The target is the YcgL domain-containing protein PC1_1941 from Pectobacterium carotovorum subsp. carotovorum.

Target sequence: MFCVIYRSAKRDQTYLYVEKKDDFSRVPEELMKSFGTPQLAMVLPLDERKKLANADIEKVKLALQEQGFYLQVPPPVENLLNTPV

Starting minibinder, the first reference: SMSRDEFMDRIARIQQESFGREPDEELLRSELNRLLEEADLSDEMRRMVEIMRENPKEVFEEMEELRRQNQ

This is the structural model for those sequences.
Amino acid sequence: MFCVIYRSAKRDQTYLYVEKKDDFSRVPEELMKSFGTPQLAMVLPLDERKKLANADIEKVKLALQEQGFYLQVPPPVENLLNTPV
Amino acid sequence: SMSRDEFMDRIARIQQESFGREPDEELLRSELNRLLEEADLSDEMRRMVEIMRENPKEVFEEMEELRRQNQ
Repeated sequence: MFCVIYRSAKRDQTYLYVEKKDDFSRVPEELMKSFGTPQLAMVLPLDERKKLANADIEKVKLALQEQGFYLQVPPPVENLLNTPV
Repeated sequence: SMSRDEFMDRIARIQQESFGREPDEELLRSELNRLLEEADLSDEMRRMVEIMRENPKEVFEEMEELRRQNQ
């Protein structure tokens, strides 16, 4: 299988993974609205026969197989700023 | 370590430059090796680079398909 990765125009460090170029048909409409215009970032071949020896990449592979996309977001900022409420 | 935005920008340049007018597998491998040597990559990023380095023909096949679809 292949992985085509798009960068969000609206959100830093936010990436959308799909199996085919411009195939966002399985991505929820609300998600695409918040993501903004997709900007092609890279392509990544994923060998279906091979264990990828990385838990994060295996998670992407499963998401593409099961729901047709994977959304990668940055970690929450509150853990870094320690801002009192 | 290298940010995800920096990593994605570097990979985008490497893939586009090595694909160019004629695919150049040696250029792809040399640029990916340089990235592995010079940058502080997470385990995930390092594995992504290794996958591309091990599968240069598959990278270029997908890029050729992307080019064809833009025609």

Every structure and change in binding described here is computed, not measured.

## Mutant 1: I51L+L66D+Q69Y

In the reference, binder I51 rests on target L44 and P45, L66 lies against target K21, and Q69 grazes that same lysine. With I51L+L66D+Q69Y, predicted binding drops sharply, so the reference stands. No reliable complex emerges. A charge at the packing position 66 may be costly, but the three effects cannot be separated.

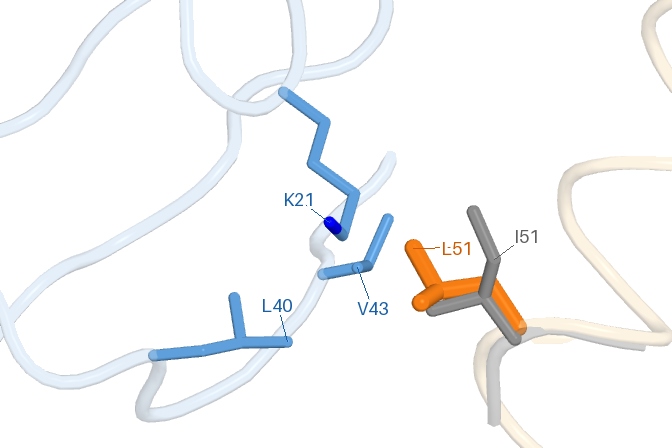
I51L with the old binder laid onto the new pose, showing the old side chain in gray, the new one in orange, and target K21, L40 and V43 in blue. Each close-up shows one of several predicted models, with close polar atoms joined by dashes; a bond that most other predictions lack is treated as absent in the text.

## Mutant 2: D24N+L28F+L66M

Binder D24, in a loop, and L28, in helix 2, make no lasting target contact, while L66 touches target K21. This mutant is predicted to bind far less tightly than the reference and is set aside. Its placement on the target is uncertain, so contacts cannot explain the loss.

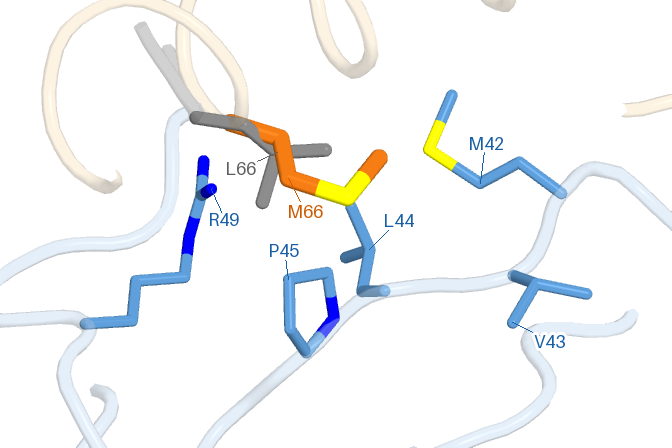
L66M with the old binder laid onto the new pose, and target M42, V43, L44, P45 and R49.

## Mutant 3: R4M+M52V+E62I

Binder R4 packs against target Y15 and Q72, hydrogen bonding to the latter. M52 meets target M42, and E62 meets target F2 and V43. With all three replaced, predicted binding is roughly maintained, and the reference is unchanged.

M4 keeps only target Y15, V52 skims the surface, and I62 inherits the glutamate's partners. Small gains and losses may cancel.

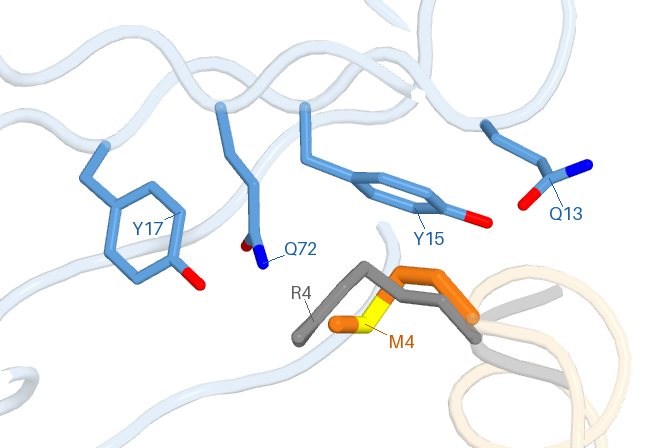
R4M with target Q13, Y15, Y17 and Q72.

## Mutant 4: A12Y+M48W+V59D

Binder A12 just reaches target A41, M48 nestles against target M42, L44 and I57, and V59 rests on target P45. Modelled binding falls steeply, and the substitutions are dropped. There is no dependable pose to inspect, though crowding by larger rings or a charge on a nonpolar patch could be responsible.

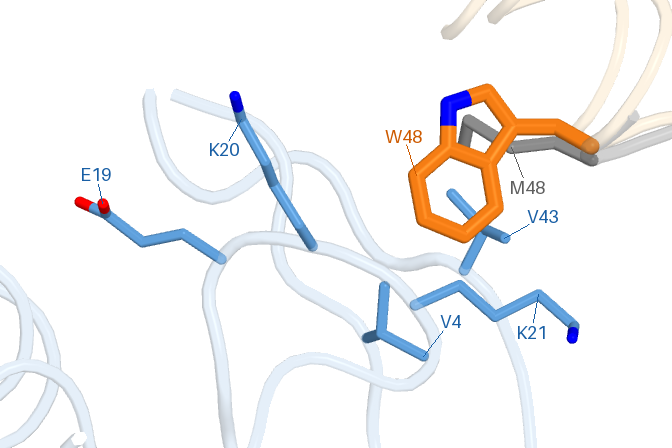
M48W with the old binder laid onto the new pose, and target V4, E19, K20, K21 and V43.

## Mutant 5: E44F+L66M

Binder E44, in helix 3, presses against target D56, another acid. L66, in helix 4, touches target K21. The mutant is predicted to bind more tightly, and it becomes the reference.

F44 contacts target Y17, D56, I57 and V60, while M66 adds target L40 and V43 to the lysine contact. Relief of charge repulsion and broader nonpolar packing are plausible reasons, although neither substitution is tested alone.

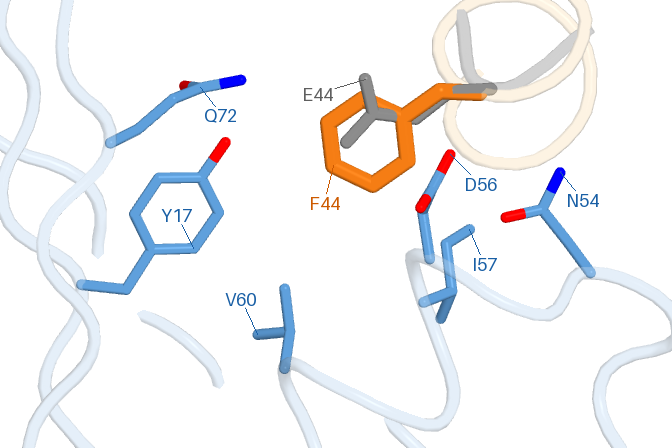
E44F with target Y17, D56, I57 and V60.

## Mutant 6: R4M+E58Y

Binder R4 now hydrogen bonds to the backbone of target Q13 and V73 and lies against target Q13, Y15 and Q72. E58 touches target F2 and P45. With R4M+E58Y applied, computed binding is much reduced, so the reference stays.

M4 retains only target Y15, and Y58 finds no new partners. Binder Q15, M66 and N70 also lose contacts. These losses may contribute, but they do not clearly account for so large a drop.

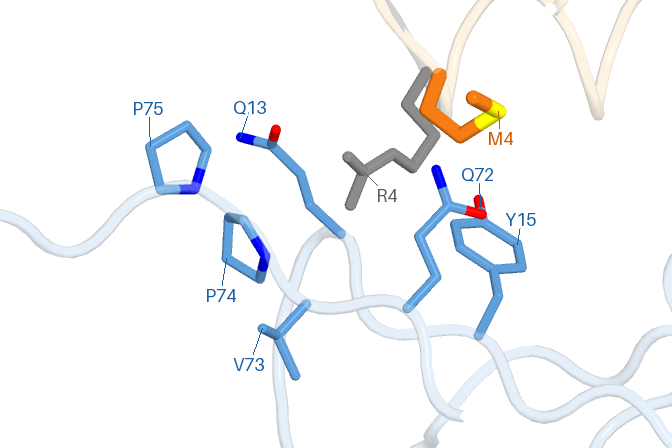
R4M with target Q13, Y15, Q72 and V73.

## Mutant 7: R4M+I11M+E62I

Binder R4 again starts with its hydrogen bonds to the target backbone. I11 sits on target M42, and E62 on target F2 and V43. Predicted binding goes up slightly, and all three substitutions enter the reference.

M4 touches target Y15 and Q72, M11 stays on target M42, and I62 extends to target P45. Isoleucine plausibly suits this nonpolar patch better than glutamate, but the small gain belongs to the set.

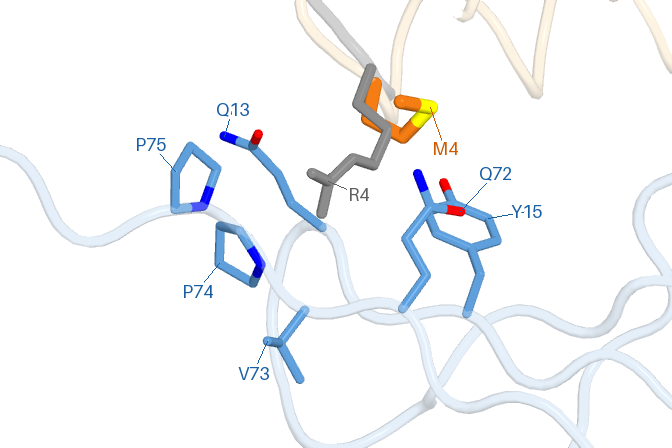
R4M alongside target Q13, Y15, Q72 and V73.

## Mutant 8: E25A+M52V+E58Y

Binder E25 has no stable target contact, M52 now only brushes target M42, V43 and L44, and E58 rests on target P45. This mutant is expected to bind more tightly than the reference, which it replaces.

Y58 lies across target M1, F2 and P45 and hydrogen bonds to the backbone of that methionine. A25 and V52 offer little or no contact. The tyrosine's reach may help, yet E58Y also appears in mutant 6, so its value may depend on the surrounding sequence.

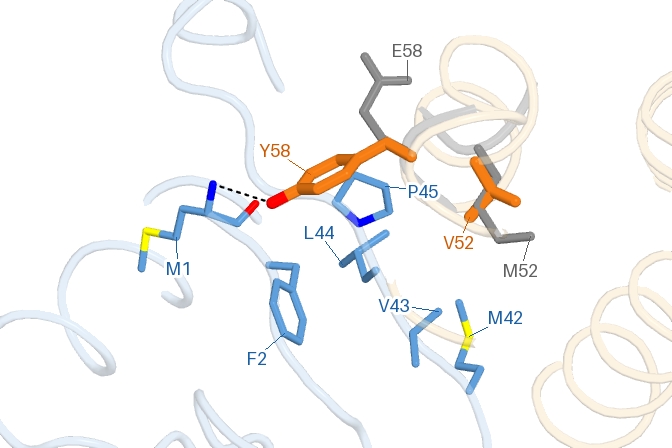
E58Y and M52V with target M1, F2, M42, V43, L44 and P45.

## Mutant 9: F44E+R47N+Y58E

Binder F44 contacts target D56 and I57, R47 lies along target N54 and I57, and Y58 covers target M1, F2 and P45. With these substitutions, modelled binding is reduced, and the reference holds.

E44 and N47 hydrogen bond to target Q72 and N54 respectively, but neither packs against target I57. E44 also sits near target D56, and E58 near target D47. Repulsion and lost packing probably outweigh the new hydrogen bonds.

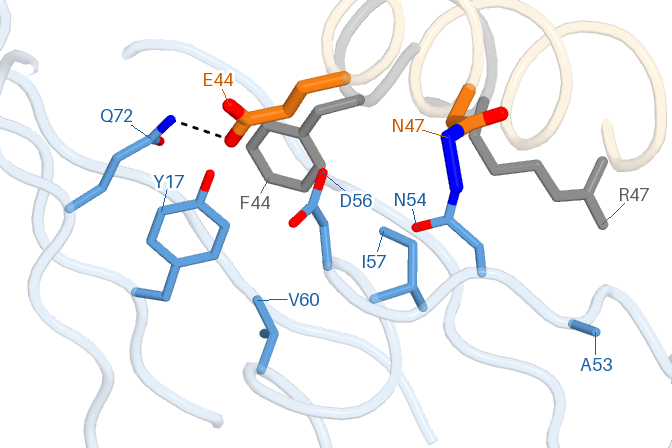
F44E and R47N with target N54, D56, I57 and Q72.

## Mutant 10: D43P+Y58K

Binder D43, in helix 3, lightly touches target N54, while Y58 spans target M1, F2 and P45. Computed binding stays about level, and the reference is kept.

P43 remains peripheral, and K58 keeps only target P45. The tyrosine's extra contacts therefore seem dispensable here. Avoiding a negative charge at position 58 may matter more than having a ring.

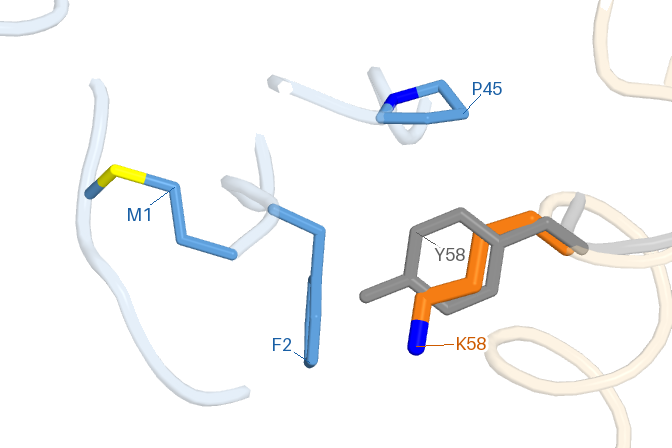
Y58K with target M1, F2 and P45.

## Mutant 11: Q15I+V52K+M66D

Binder Q15 lies on target M42 and hydrogen bonds to the backbone of target V43. V52 skims the same strand, and M66 fits against target V4, K21, L40 and V43. The mutant is expected to bind far less tightly and is not carried forward.

K52 now supplies a hydrogen bond to the backbone of target V43, but I15 loses steady contact and D66 merely grazes target L40. The lysine apparently cannot make up for two weakened sites, and burying its charge may add a cost.

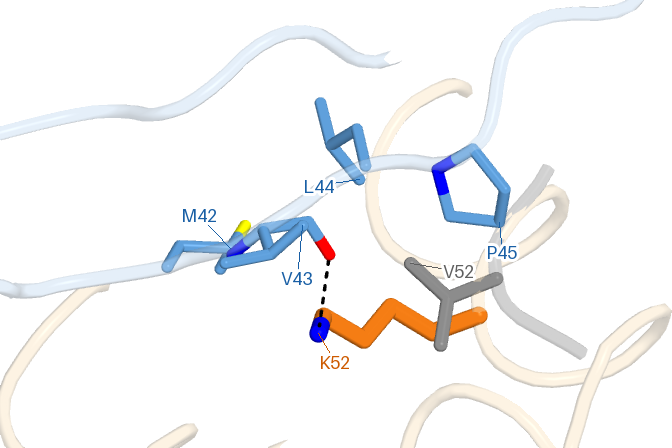
V52K with target M42, V43, L44 and P45.

## Mutant 12: D5L+Q15F+N55W

Binder D5 forms a salt bridge with target R7 and hydrogen bonds to target Y15 and the backbone of target Q13. Q15 bonds to the backbone of target V43, and loop residue N55 touches target P45. With all three replaced, predicted binding is greatly reduced, and the reference remains.

The modelled complex is too uncertain to read. Leucine and phenylalanine side chains cannot make the old polar bonds, which is one possible cause.

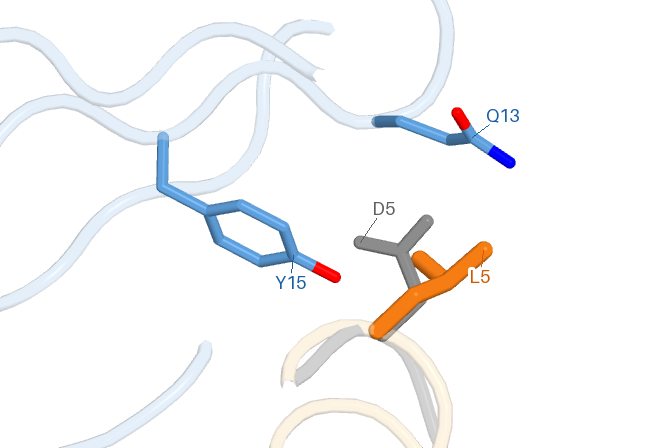
D5L with the old binder laid onto the new pose, and target Q13 and Y15.

## Mutant 13: K57E+Y58E+M66E

Binder K57 has no persistent target partner. Y58 covers target M1, F2 and P45, and M66 covers target V4, K21, L40 and V43. Expected binding goes far down, leaving the reference in place.

E66 gains a salt bridge to target K21 but approaches target D22 and loses target V4 and V43. E58 keeps only target P45. The ion pair seems not to repay the lost packing and added negative charge on helix 4.

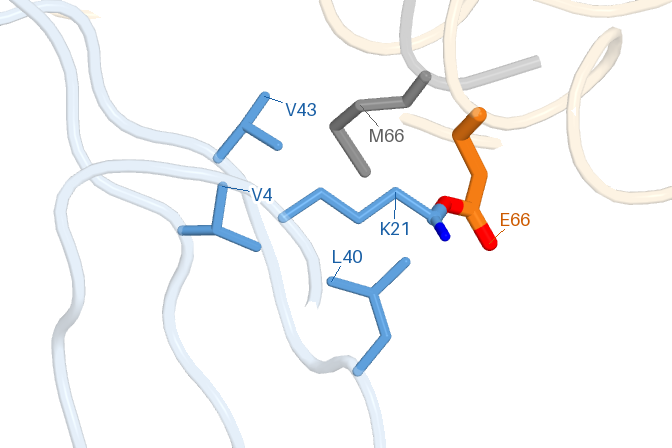
M66E with target V4, K21, L40 and V43.

## Mutant 14: L35F+R47S

Binder L35, in helix 2, makes no regular target contact, whereas R47 lies along target N54 and I57. This mutant is predicted to bind far less tightly than the reference and is discarded.

S47 hydrogen bonds to target N54 and D56 but loses target I57, and the binder shifts position. The shorter side chain may remove useful packing, or F35 may disturb the binder's own helices.

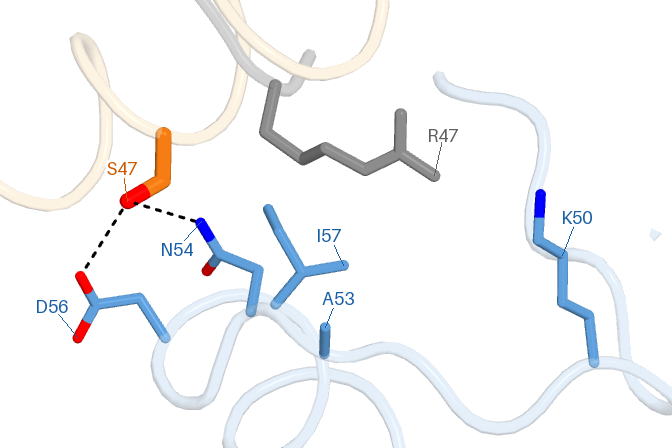
R47S with target K50, A53, N54, D56 and I57.

## What the predictions favor

The best design is mutant 8, predicted to bind far better than the start, with a confidently modelled interface. It carries R4M+I11M+E25A+E44F+M52V+E58Y+E62I+L66M.

Final sequence: SMSMDEFMDRMARIQQESFGREPDAELLRSELNRLLEEADLSDFMRRMVEIVRENPKYVFEIMEEMRRQNQ

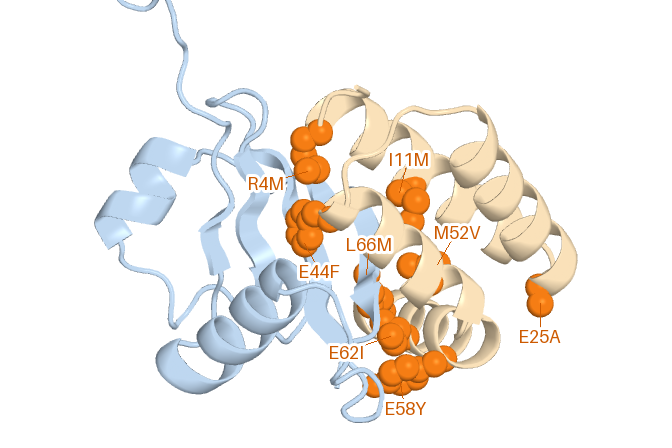
The whole final complex, with the target pale blue, the binder pale orange, and side chains that differ from the start as orange spheres.

The predictions favor broad nonpolar packing held by a few polar anchors, though no substitution is tested alone. On binder helix 1, M8 and M11 cover target M42, the acids D5 and D9 pair with target R7, and Q15 bonds to the backbone of target V43.

On helix 3, they favor an aromatic residue at 44 and a long side chain at 47 against target I57, with nonpolar M48 and I51 on target L44. On helix 4, they favor hydrophobic residues at 59, 62 and 66, covering target F2, V4, L40, V43 and P45. Binder position 58 appears to accept tyrosine or lysine.

The predictions argue against acids at binder positions 44, 58, 59 and 66, against hydrophobic replacements for D5 and Q15, and against giving up packing to gain a hydrogen bond or salt bridge.